Changes to an antibody Fv against a nif11-like leader peptide

The target is a putative ribosomally synthesized peptide with a nif11-like leader, from Prolixibacteraceae, or possibly one domain of it.

Target sequence: MAINDAMKFIRESQKDYELRKQVNQCTPDDLFEKLKALGYEFDQSEFEESINMMHVKCQFEEQANQLMQTDMWFKMLLS

Starting antibody Fv: VH: QVQLVESGGGLIQPGGSLRLSCAASGFTLSDYLMSWVRQAPGKGLEWVSVIYSETLAKYADSVKGRFTISRDNSKNTLYLQMNSLRAEDTAVYYCARNRSGFTSLDYWGQGTLVTVSS VL: QSALTQPPSASGSPGQSVTISCTGTSSDIVGINFVSWYQQHPGKAPKLMIYEASKRPSGVPDRFSGSKSGNTASLTVSGLQAEDEADYYCSSIDMKKQTQVFGGGTKLTVL

In silico complex, binder last:
């Protein structure tokens, strides 16, 4: 479930240090394959759509700030 | 076709109030973060505000407490309520649509001029 | 004072290349990997030319390119044409406030 997996990954990566640590070890070439092995199947376009969908529903500044930081972190993994 | 059309600018005295409108077409306004950006005559661009949702917005320090960004989803229209206007608020005001993740502004309106003078 | 510094002007001859810089005043304030560039002709709204430092929206000619190094982003206009004469603004994120910020602008003159 592409969008649902991306949103799940976004929420869990904000809370789970060990998940972030594993993801930080990926190269851009193997990132999405490794995410799939961890139970998250989505592509970059679905990640970006999920960030936008979550941003427009934020009720608190901290939520919006965390989403921006998650978005920036993930995009740097692809660079 | 994505289109943004601002209106409601004009001449106002310091301390006055004005409400700007930005009519959106070609997309659903509430699916995107939306921003106001202003440009004083002969000067550069200055970000003013962004709206995330019905309950969350951010503002530049220079307008915080005086300006309120809002939207009416039934009219697909963004607003900027400007209160306690000052001479330094004189500018062309643009509405713009934030690209995903709000790091850039992919569509802009034509702008509406607000002049605050005594 | 802007968190992003641009030269106030730049110039080049037709057919040449011109590079406009955009430097963050503090590495803690500006997300240089997320710089966007806007072109503004007199009396017109700004137009997005580059986003995420180096990506080009559909419809922007490939002679416009973006790059970054250290705390500086650059816009390069190659094959300079008369219609490239405009004001150019960079924009990025103030990392403390997590809000958008613009550079002061660069007037590009085609000689």
């Amino acid at each position: 479930m592409a969008i649902n997996d991306a949103m799940k990954f976004i929420r869990e990566s904000q809370k789970d240090y060990e998940l972030r640590k594993q993801v930080n070890q990926c190269t851009p070439d193997d990132l999405f394959e490794k995410l799939k092995a961890l139970g998250y199947e989505f592509d970059q376009s679905e990640f970006e759509e999920s960030i936008n969908m979550m941003h427009v529903k934020c009720q608190f500044e901290e939520q919006a700030n965390q989403l921006m930081q998650t978005d920036m972190w993930f995009k740097m993994l692809l660079s | 076709q994505v289109q943004l059309v601002e209106s409601g600018g004009g001449l106002i005295q310091p301390g006055g109030s004005l409400r700007l409108s930005c009519a959106a077409s070609g997309f659903t306004l509430s699916d995107y973060l939306m921003s106001w950006v202003r440009q004083a005559p002969g000067k550069g661009l200055e970000w003013v505000s962004v709206i995330y949702s019905e309950t969350l917005a951010k503002y530049a320090d220079s307008v915080k407490g005086r300006f309120t960004i809002s939207r009416d989803n039934s009219k697909n229209t963004l607003y900027l309520q400007m209160n306690s206007l000052r001479a330094e608020d004189t500018a062309v005001y643009y509405c713009a649509r934030n690209r995903s993740g709000f790091t850039s502004l992919d569509y802009w309106g034509q702008g509406t001029l607000v002049t605050v003078s005594s | 004072q802007s968190a992003l510094t641009q030269p106030p002007s730049a110039s080049g001859s037709p057919g040449q290349s011109v590079t406009i810089s955009c430097t963050g005043t503090s590495s803690d304030i500006v997300g240089i990997n997320f710089v966007s560039w806007y072109q503004q002709h007199p009396g017109k709204a700004p137009k997005l030319m580059i986003y995420e430092a180096s990506k080009r929206p559909s419809g922007v000619p490939d002679r416009f390119s973006g790059s970054k190094s250290g705390n500086t982003a650059s816009l390069t206009v190659s094959g300079l044409q008369a219609e490239d004469e405009a004001d150019y603004y960079c924009s990025s994120i103030d990392m403390k406030k997590q809000t958008q910020v613009f550079g002061g602008g660069t007037k590009l003159t085609v000689l």

The site comprises two helical stretches joined by a loop, Cys58 to Phe60. It offers nonpolar surface at Val56, Ala64, Met68, Met72 and Met76, and charges at Glu48, Glu61, Asp71 and Lys75. Antibody residues are labelled HC (heavy chain) or LC (light chain), and unlabelled residues are the target's. Numbering runs sequentially along each chain. All structures and effects on binding here come from computation, and none has been measured. Each mutant is built on the best design so far, called the baseline.

The first mutant has alanine in place of LC Gln98, which rests against Asn65 and Met68. In the prediction, this seems to leave complex formation about as it is, so the starting design remains the baseline. Alanine still reaches Met68, suggesting that the contact with Asn65 adds little.

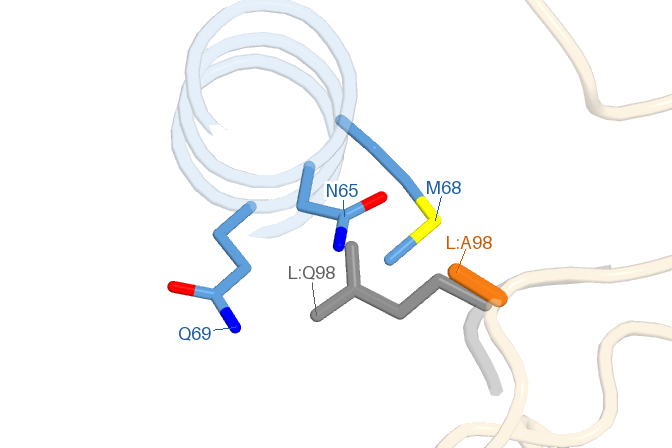
Alanine (orange) in place of LC Gln98 (gray), with the target's Asn65, Met68 and Gln69 in blue. In every panel, a dashed line is a polar contact in that particular model; the text follows the consensus of the predictions, so the two can differ.

Next comes valine in place of HC Thr55, a CDR-H2 residue that only grazes Cys58 and Gln59. This mutant is predicted to bind better and becomes the baseline. Valine settles against Gln59. It resembles threonine in shape but has a methyl for the hydroxyl, which probably makes it easier to bury against the target's loop.

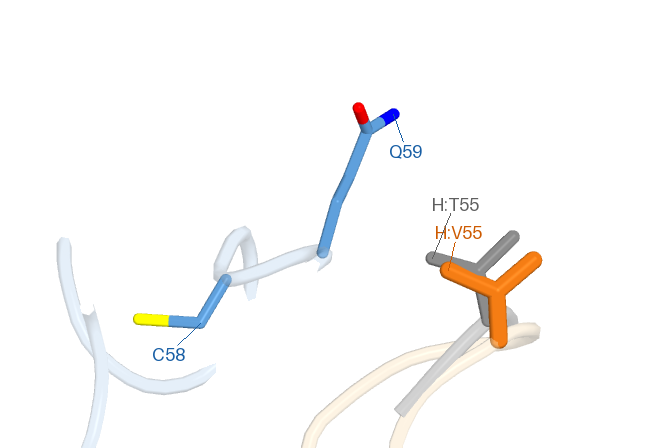
Valine in place of HC Thr55, beside Cys58 and Gln59.

Lysine in place of HC Gly101 adds a long side chain where CDR-H3 brushes Asp71 and Lys75. The modelled interface is far worse than the baseline's, and the change is dropped. Lysine forms a salt bridge with Glu48 but also sits near the positive Lys75, and LC Phe34 loses contact with Met76. Repulsion and crowding may outweigh the new ion pair.

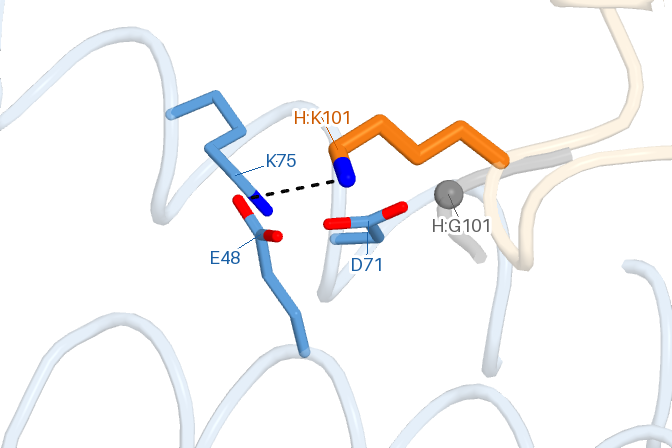
Lysine in place of HC Gly101, with Glu48, Asp71 and Lys75.

A double mutant has alanine in place of LC Gly31, which has no consistent target contact, and valine in place of LC Ile93, which lies against Met68. Predicted binding is enhanced, and both changes join the baseline. Valine meets both Met68 and Met72, while alanine lightly touches Met72. Small nonpolar groups may fit these methionines well, though neither change can be credited separately.

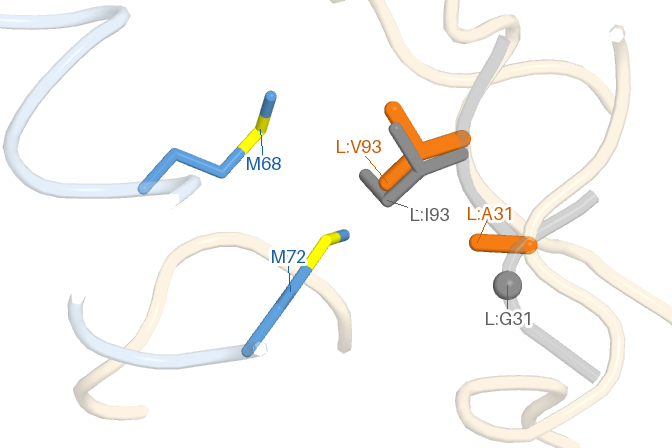
Valine in place of LC Ile93 and alanine in place of LC Gly31, with Met68 and Met72.

The next mutant puts tryptophan in place of HC Asp31, whose backbone hydrogen-bonds to Asn52, and serine in place of HC Tyr52, which covers His55 and Ala64. Threonine replaces HC Ser100, which touches Glu48 and Asn52 and bonds to the Glu48 backbone. Aspartate replaces LC Glu52, the salt-bridge partner of Lys75. Together these seem to strongly disfavor the modelled complex, and none is kept. Tryptophan and serine only skim the target, threonine meets Glu48 and Ile51 without the hydrogen bond, and the shorter aspartate loses the salt bridge. Gains elsewhere, including a salt bridge from HC Lys58 to Glu61, apparently cannot compensate.

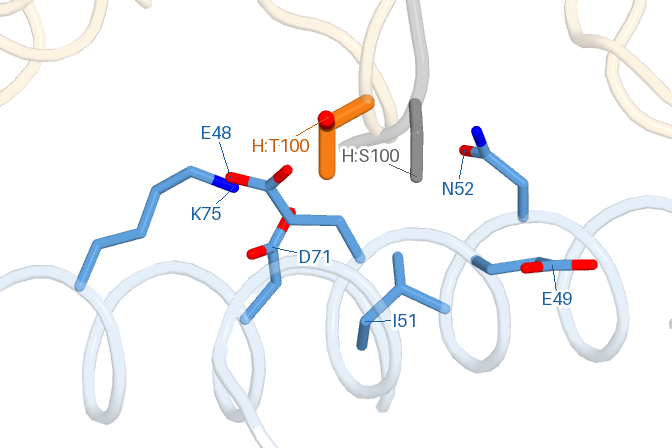
Threonine in place of HC Ser100, near Glu48, Ile51 and Asn52.

Tryptophan in place of LC Phe34 is paired with arginine in place of LC Met95. The phenylalanine lies across Met72, Lys75 and Met76, and the methionine touches Met72. The pair is expected to bind far worse than the baseline and is set aside. Tryptophan keeps both methionine contacts but loses Lys75, and arginine finds no stable partner. Poorer nonpolar packing on this helix is a plausible cause.

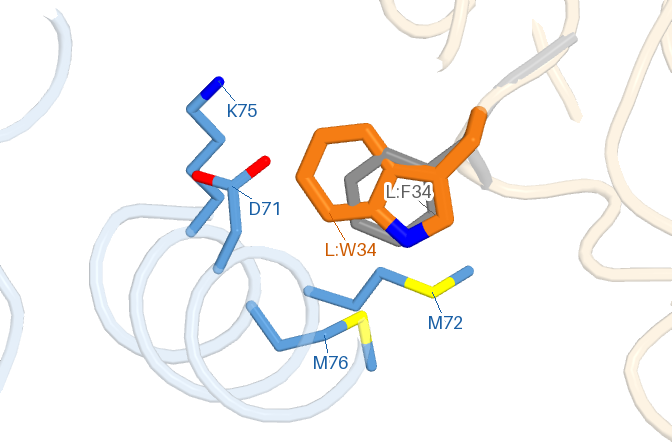
Tryptophan in place of LC Phe34, with Met72, Lys75 and Met76.

Another mutant has isoleucine in place of HC Asp31, tyrosine in place of HC Leu33, aspartate in place of HC Val55 and tyrosine in place of LC Phe34. The old residues contact, respectively, Asn52; His55 and Val56; Gln59; and Met72, Lys75 and Met76. The computed interface is far worse, so the baseline stands. No reliable binding arrangement emerges, leaving no contacts to explain the result.

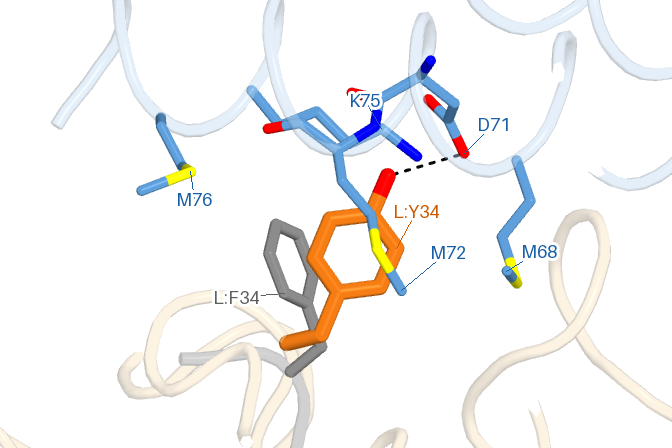
Tyrosine in place of LC Phe34, near Met68, Met72, Lys75 and Met76.

Glycine in place of HC Leu56 removes a side chain that spans Cys58 through Glu61. It comes with threonine in place of HC Ser100, the neighbor of Glu48 and Asn52. Predicted binding is greatly diminished, and both are discarded. The antibody's placement is uncertain, so lost packing on the loop is only a possible explanation.

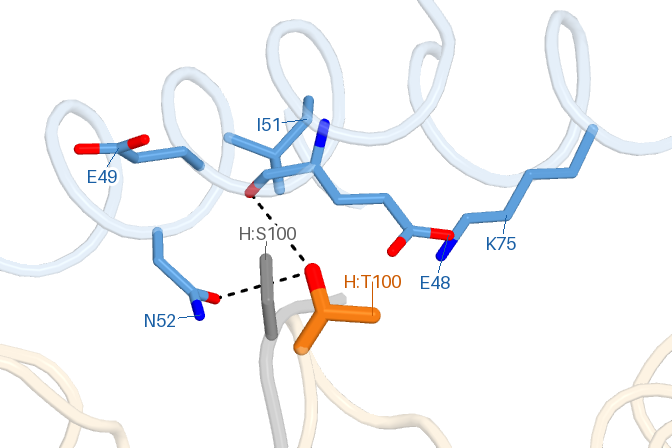
Threonine in place of HC Ser100, with Glu48, Asn52 and Lys75.

Valine in place of HC Asp31 and glutamine in place of HC Tyr52 alter the residue bonded to Asn52 and the ring over His55 and Ala64. The prediction strongly disfavors this complex relative to the baseline, which stays. Both new residues make only glancing contact. HC Lys58 and HC Ser100 lose their hydrogen bonds, although other contacts form, including a salt bridge to Glu61. A flexible amide may be a poor substitute for the broad ring, but its effect is not isolated.

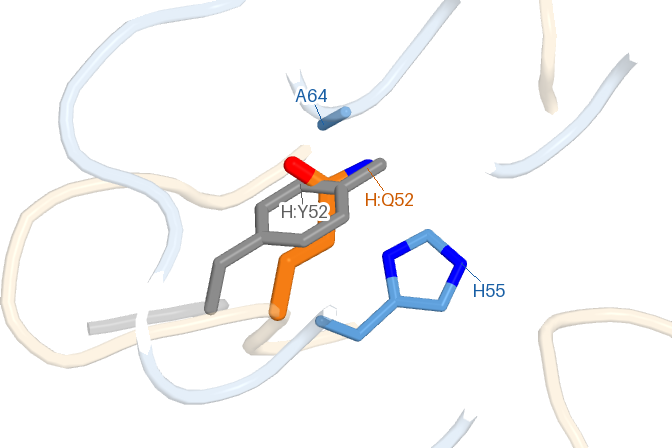
Glutamine in place of HC Tyr52, beside His55 and Ala64.

The following mutant has phenylalanine in place of HC Tyr52, over His55 and Ala64, and lysine in place of HC Ser53, which touches Lys57 and bonds to the Cys58 backbone. Arginine replaces HC Gly101, which brushes Ile51, Asp71 and Lys75, and alanine replaces LC Lys55, which grazes Gln44. It is predicted to bind far worse and is not kept. Its position on the target is too uncertain to interpret, though positive charges introduced near Lys57 and Lys75 could contribute.

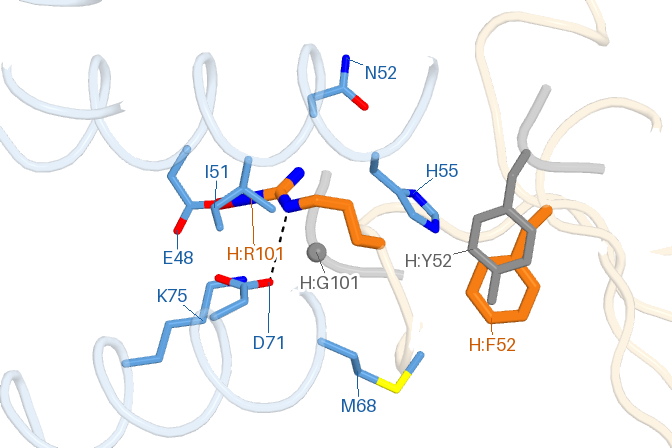
Arginine in place of HC Gly101 and phenylalanine in place of HC Tyr52, with Glu48, His55, Asp71 and Lys75.

Next, CDR-H1 receives phenylalanine in place of HC Leu29, which lacks a regular target contact, and asparagine in place of HC Asp31, the partner of Asn52. CDR-H3 receives serine in place of HC Gly101, close to Ile51, Asp71 and Lys75, and leucine in place of HC Phe102, which rests on Met68. The modelled interface is better, and all four enter the baseline. The new serine and leucine both meet Met68, asparagine touches the target only lightly, and phenylalanine remains out of steady contact. HC Ser100 leaves Glu48 to hydrogen-bond with Asp71 and Lys75, while the HC Arg99 backbone bonds to Asn52. A better-seated CDR-H3 may explain the gain, which belongs to the group as a whole.

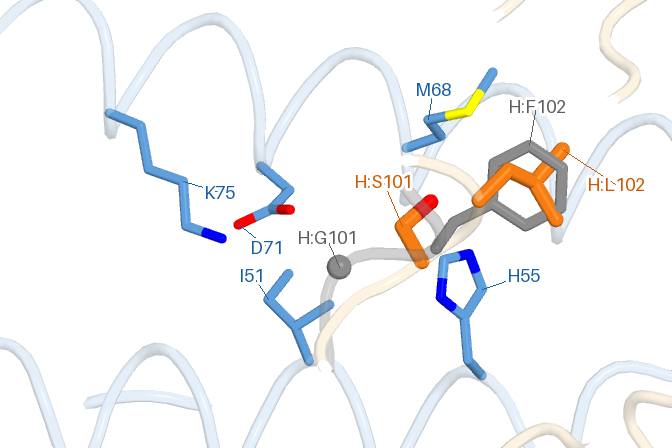
Serine in place of HC Gly101 and leucine in place of HC Phe102, with His55, Met68, Asp71 and Lys75.

Aspartate in place of HC Ser100 changes the residue now bonded to Asp71 and Lys75. Computed binding is sharply diminished, so serine stays. Aspartate gains a salt bridge with Lys75 but brings its negative charge close to Asp71. A neutral hydroxyl can both donate and accept hydrogen bonds, which probably suits these oppositely charged neighbors better.

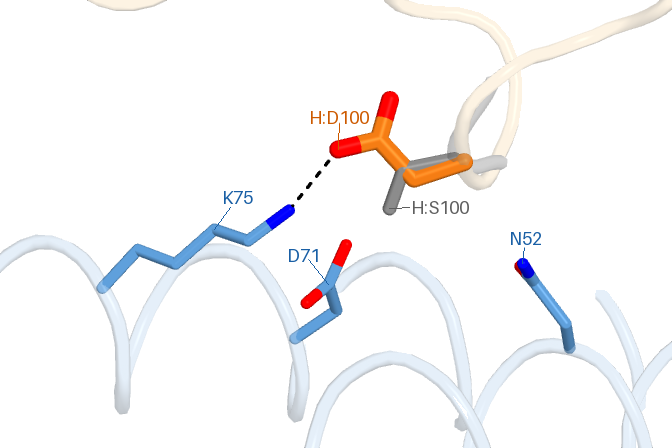
Aspartate in place of HC Ser100, with Asn52, Asp71 and Lys75.

Another mutant restores four starting residues: aspartate in place of HC Asn31, threonine in place of HC Val55, glycine in place of HC Ser101 and phenylalanine in place of HC Leu102. The outgoing asparagine skims Asn52, Met53 and Val56, the valine meets Gln59, and the other two lie on Met68. This seems to strongly disfavor the predicted complex, and the baseline holds. Contact with Gln59 loosens, glycine trades Met68 for a backbone bond to Asn52, and HC Ser100 loses Asp71. HC Phe29 is still present, so it appears insufficient to sustain the earlier gains.

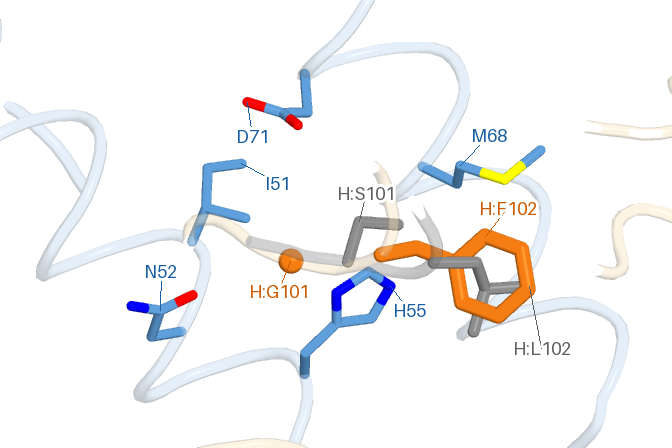
Glycine in place of HC Ser101 and phenylalanine in place of HC Leu102, with Asn52, Met68 and Asp71.

Histidine in place of HC Tyr52 puts a smaller ring where tyrosine covers His55 and Ala64. It is expected to bind worse than the baseline, and tyrosine is retained. Histidine touches and hydrogen-bonds to His55, and HC Ser101 gains bonds to His55 and Asp71, but the Ala64 contact disappears. Tyrosine's reach seems to be worth more than the added polar contacts.

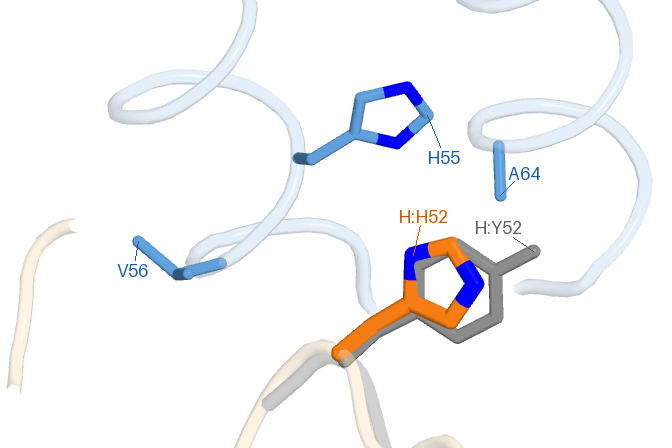
Histidine in place of HC Tyr52, with His55, Val56 and Ala64.

Tyrosine then goes in place of both HC Ser101, which lies on Met68, and LC Ala31, which grazes Met72. The computed interface is far worse, and neither is adopted. HC Tyr101 meets His55 and Met68, while LC Tyr31 has no lasting contact. LC Lys55 gains a salt bridge with Glu48, but HC Ser100 loses its bonds to Asp71 and Lys75, perhaps because the neighboring ring displaces it.

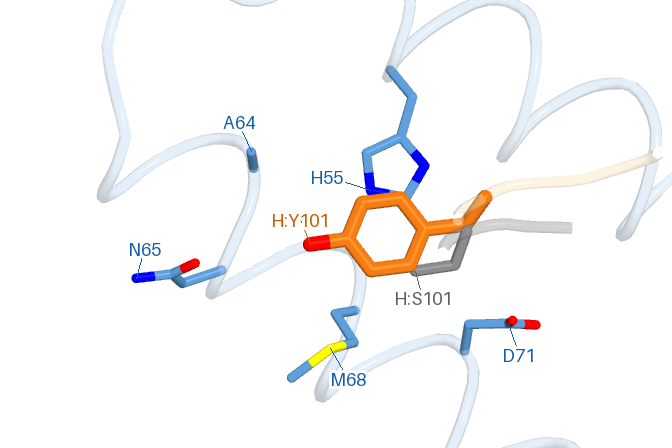
Tyrosine in place of HC Ser101, with His55, Met68 and Asp71.

A further mutant has aspartate in place of HC Asn31, near Asn52, and leucine in place of HC Lys58, which touches Glu61 and bonds to Asn65. Glutamate replaces HC Ser100, the partner of Asp71 and Lys75, and tyrosine replaces LC Phe34, over Met72, Lys75 and Met76. Predicted binding is greatly diminished, and the baseline is unchanged. There is no dependable structure to explain this, although glutamate might repel Asp71 as aspartate appears to.

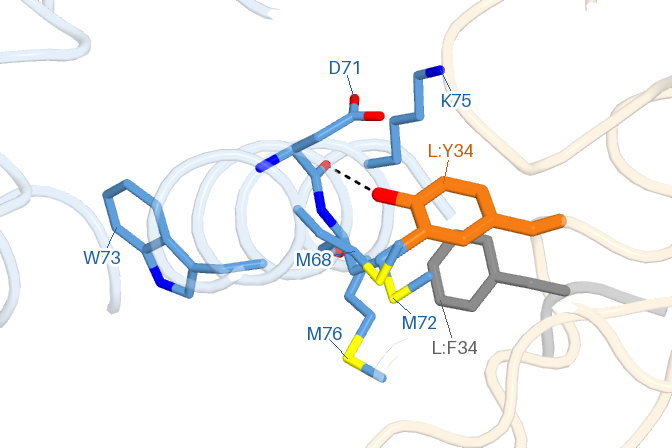
Tyrosine in place of LC Phe34, with Met72, Trp73, Lys75 and Met76.

The best design carries HC Phe29, HC Asn31, HC Val55, HC Ser101, HC Leu102, LC Ala31 and LC Val93. Its interface is confidently modelled and predicted to be far better than the starting one.

Final sequence: VH: QVQLVESGGGLIQPGGSLRLSCAASGFTFSNYLMSWVRQAPGKGLEWVSVIYSEVLAKYADSVKGRFTISRDNSKNTLYLQMNSLRAEDTAVYYCARNRSSLTSLDYWGQGTLVTVSS VL: QSALTQPPSASGSPGQSVTISCTGTSSDIVAINFVSWYQQHPGKAPKLMIYEASKRPSGVPDRFSGSKSGNTASLTVSGLQAEDEADYYCSSVDMKKQTQVFGGGTKLTVL

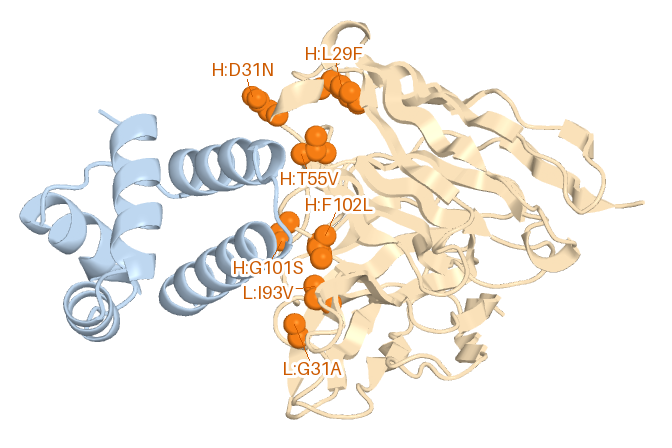
The final complex, with the target pale blue, the antibody pale orange and side chains that differ from the start as orange spheres.

The predictions favor nonpolar cover for the target's methionines: HC Leu102 and LC Val93 on Met68, LC Met95 on Met72, and LC Phe34 across Met72 and Met76. Around the target's loop, they favor valine at HC 55 and tyrosine at HC 52, each supported by a single change. HC Leu33 and HC Leu56 add packing, and HC Ser53, HC Lys58 and LC Glu52 add polar contacts, though these are altered only in combinations. LC 98 tolerates alanine.

Near Asp71 and Lys75, the predictions favor small, neutral serines at HC 100 and HC 101. They argue against an acid at HC 100, a long positive side chain or probably any bulky one at HC 101, and a smaller polar residue at HC 52. A new salt bridge or hydrogen bond is best avoided here when it brings like charges together or costs existing packing.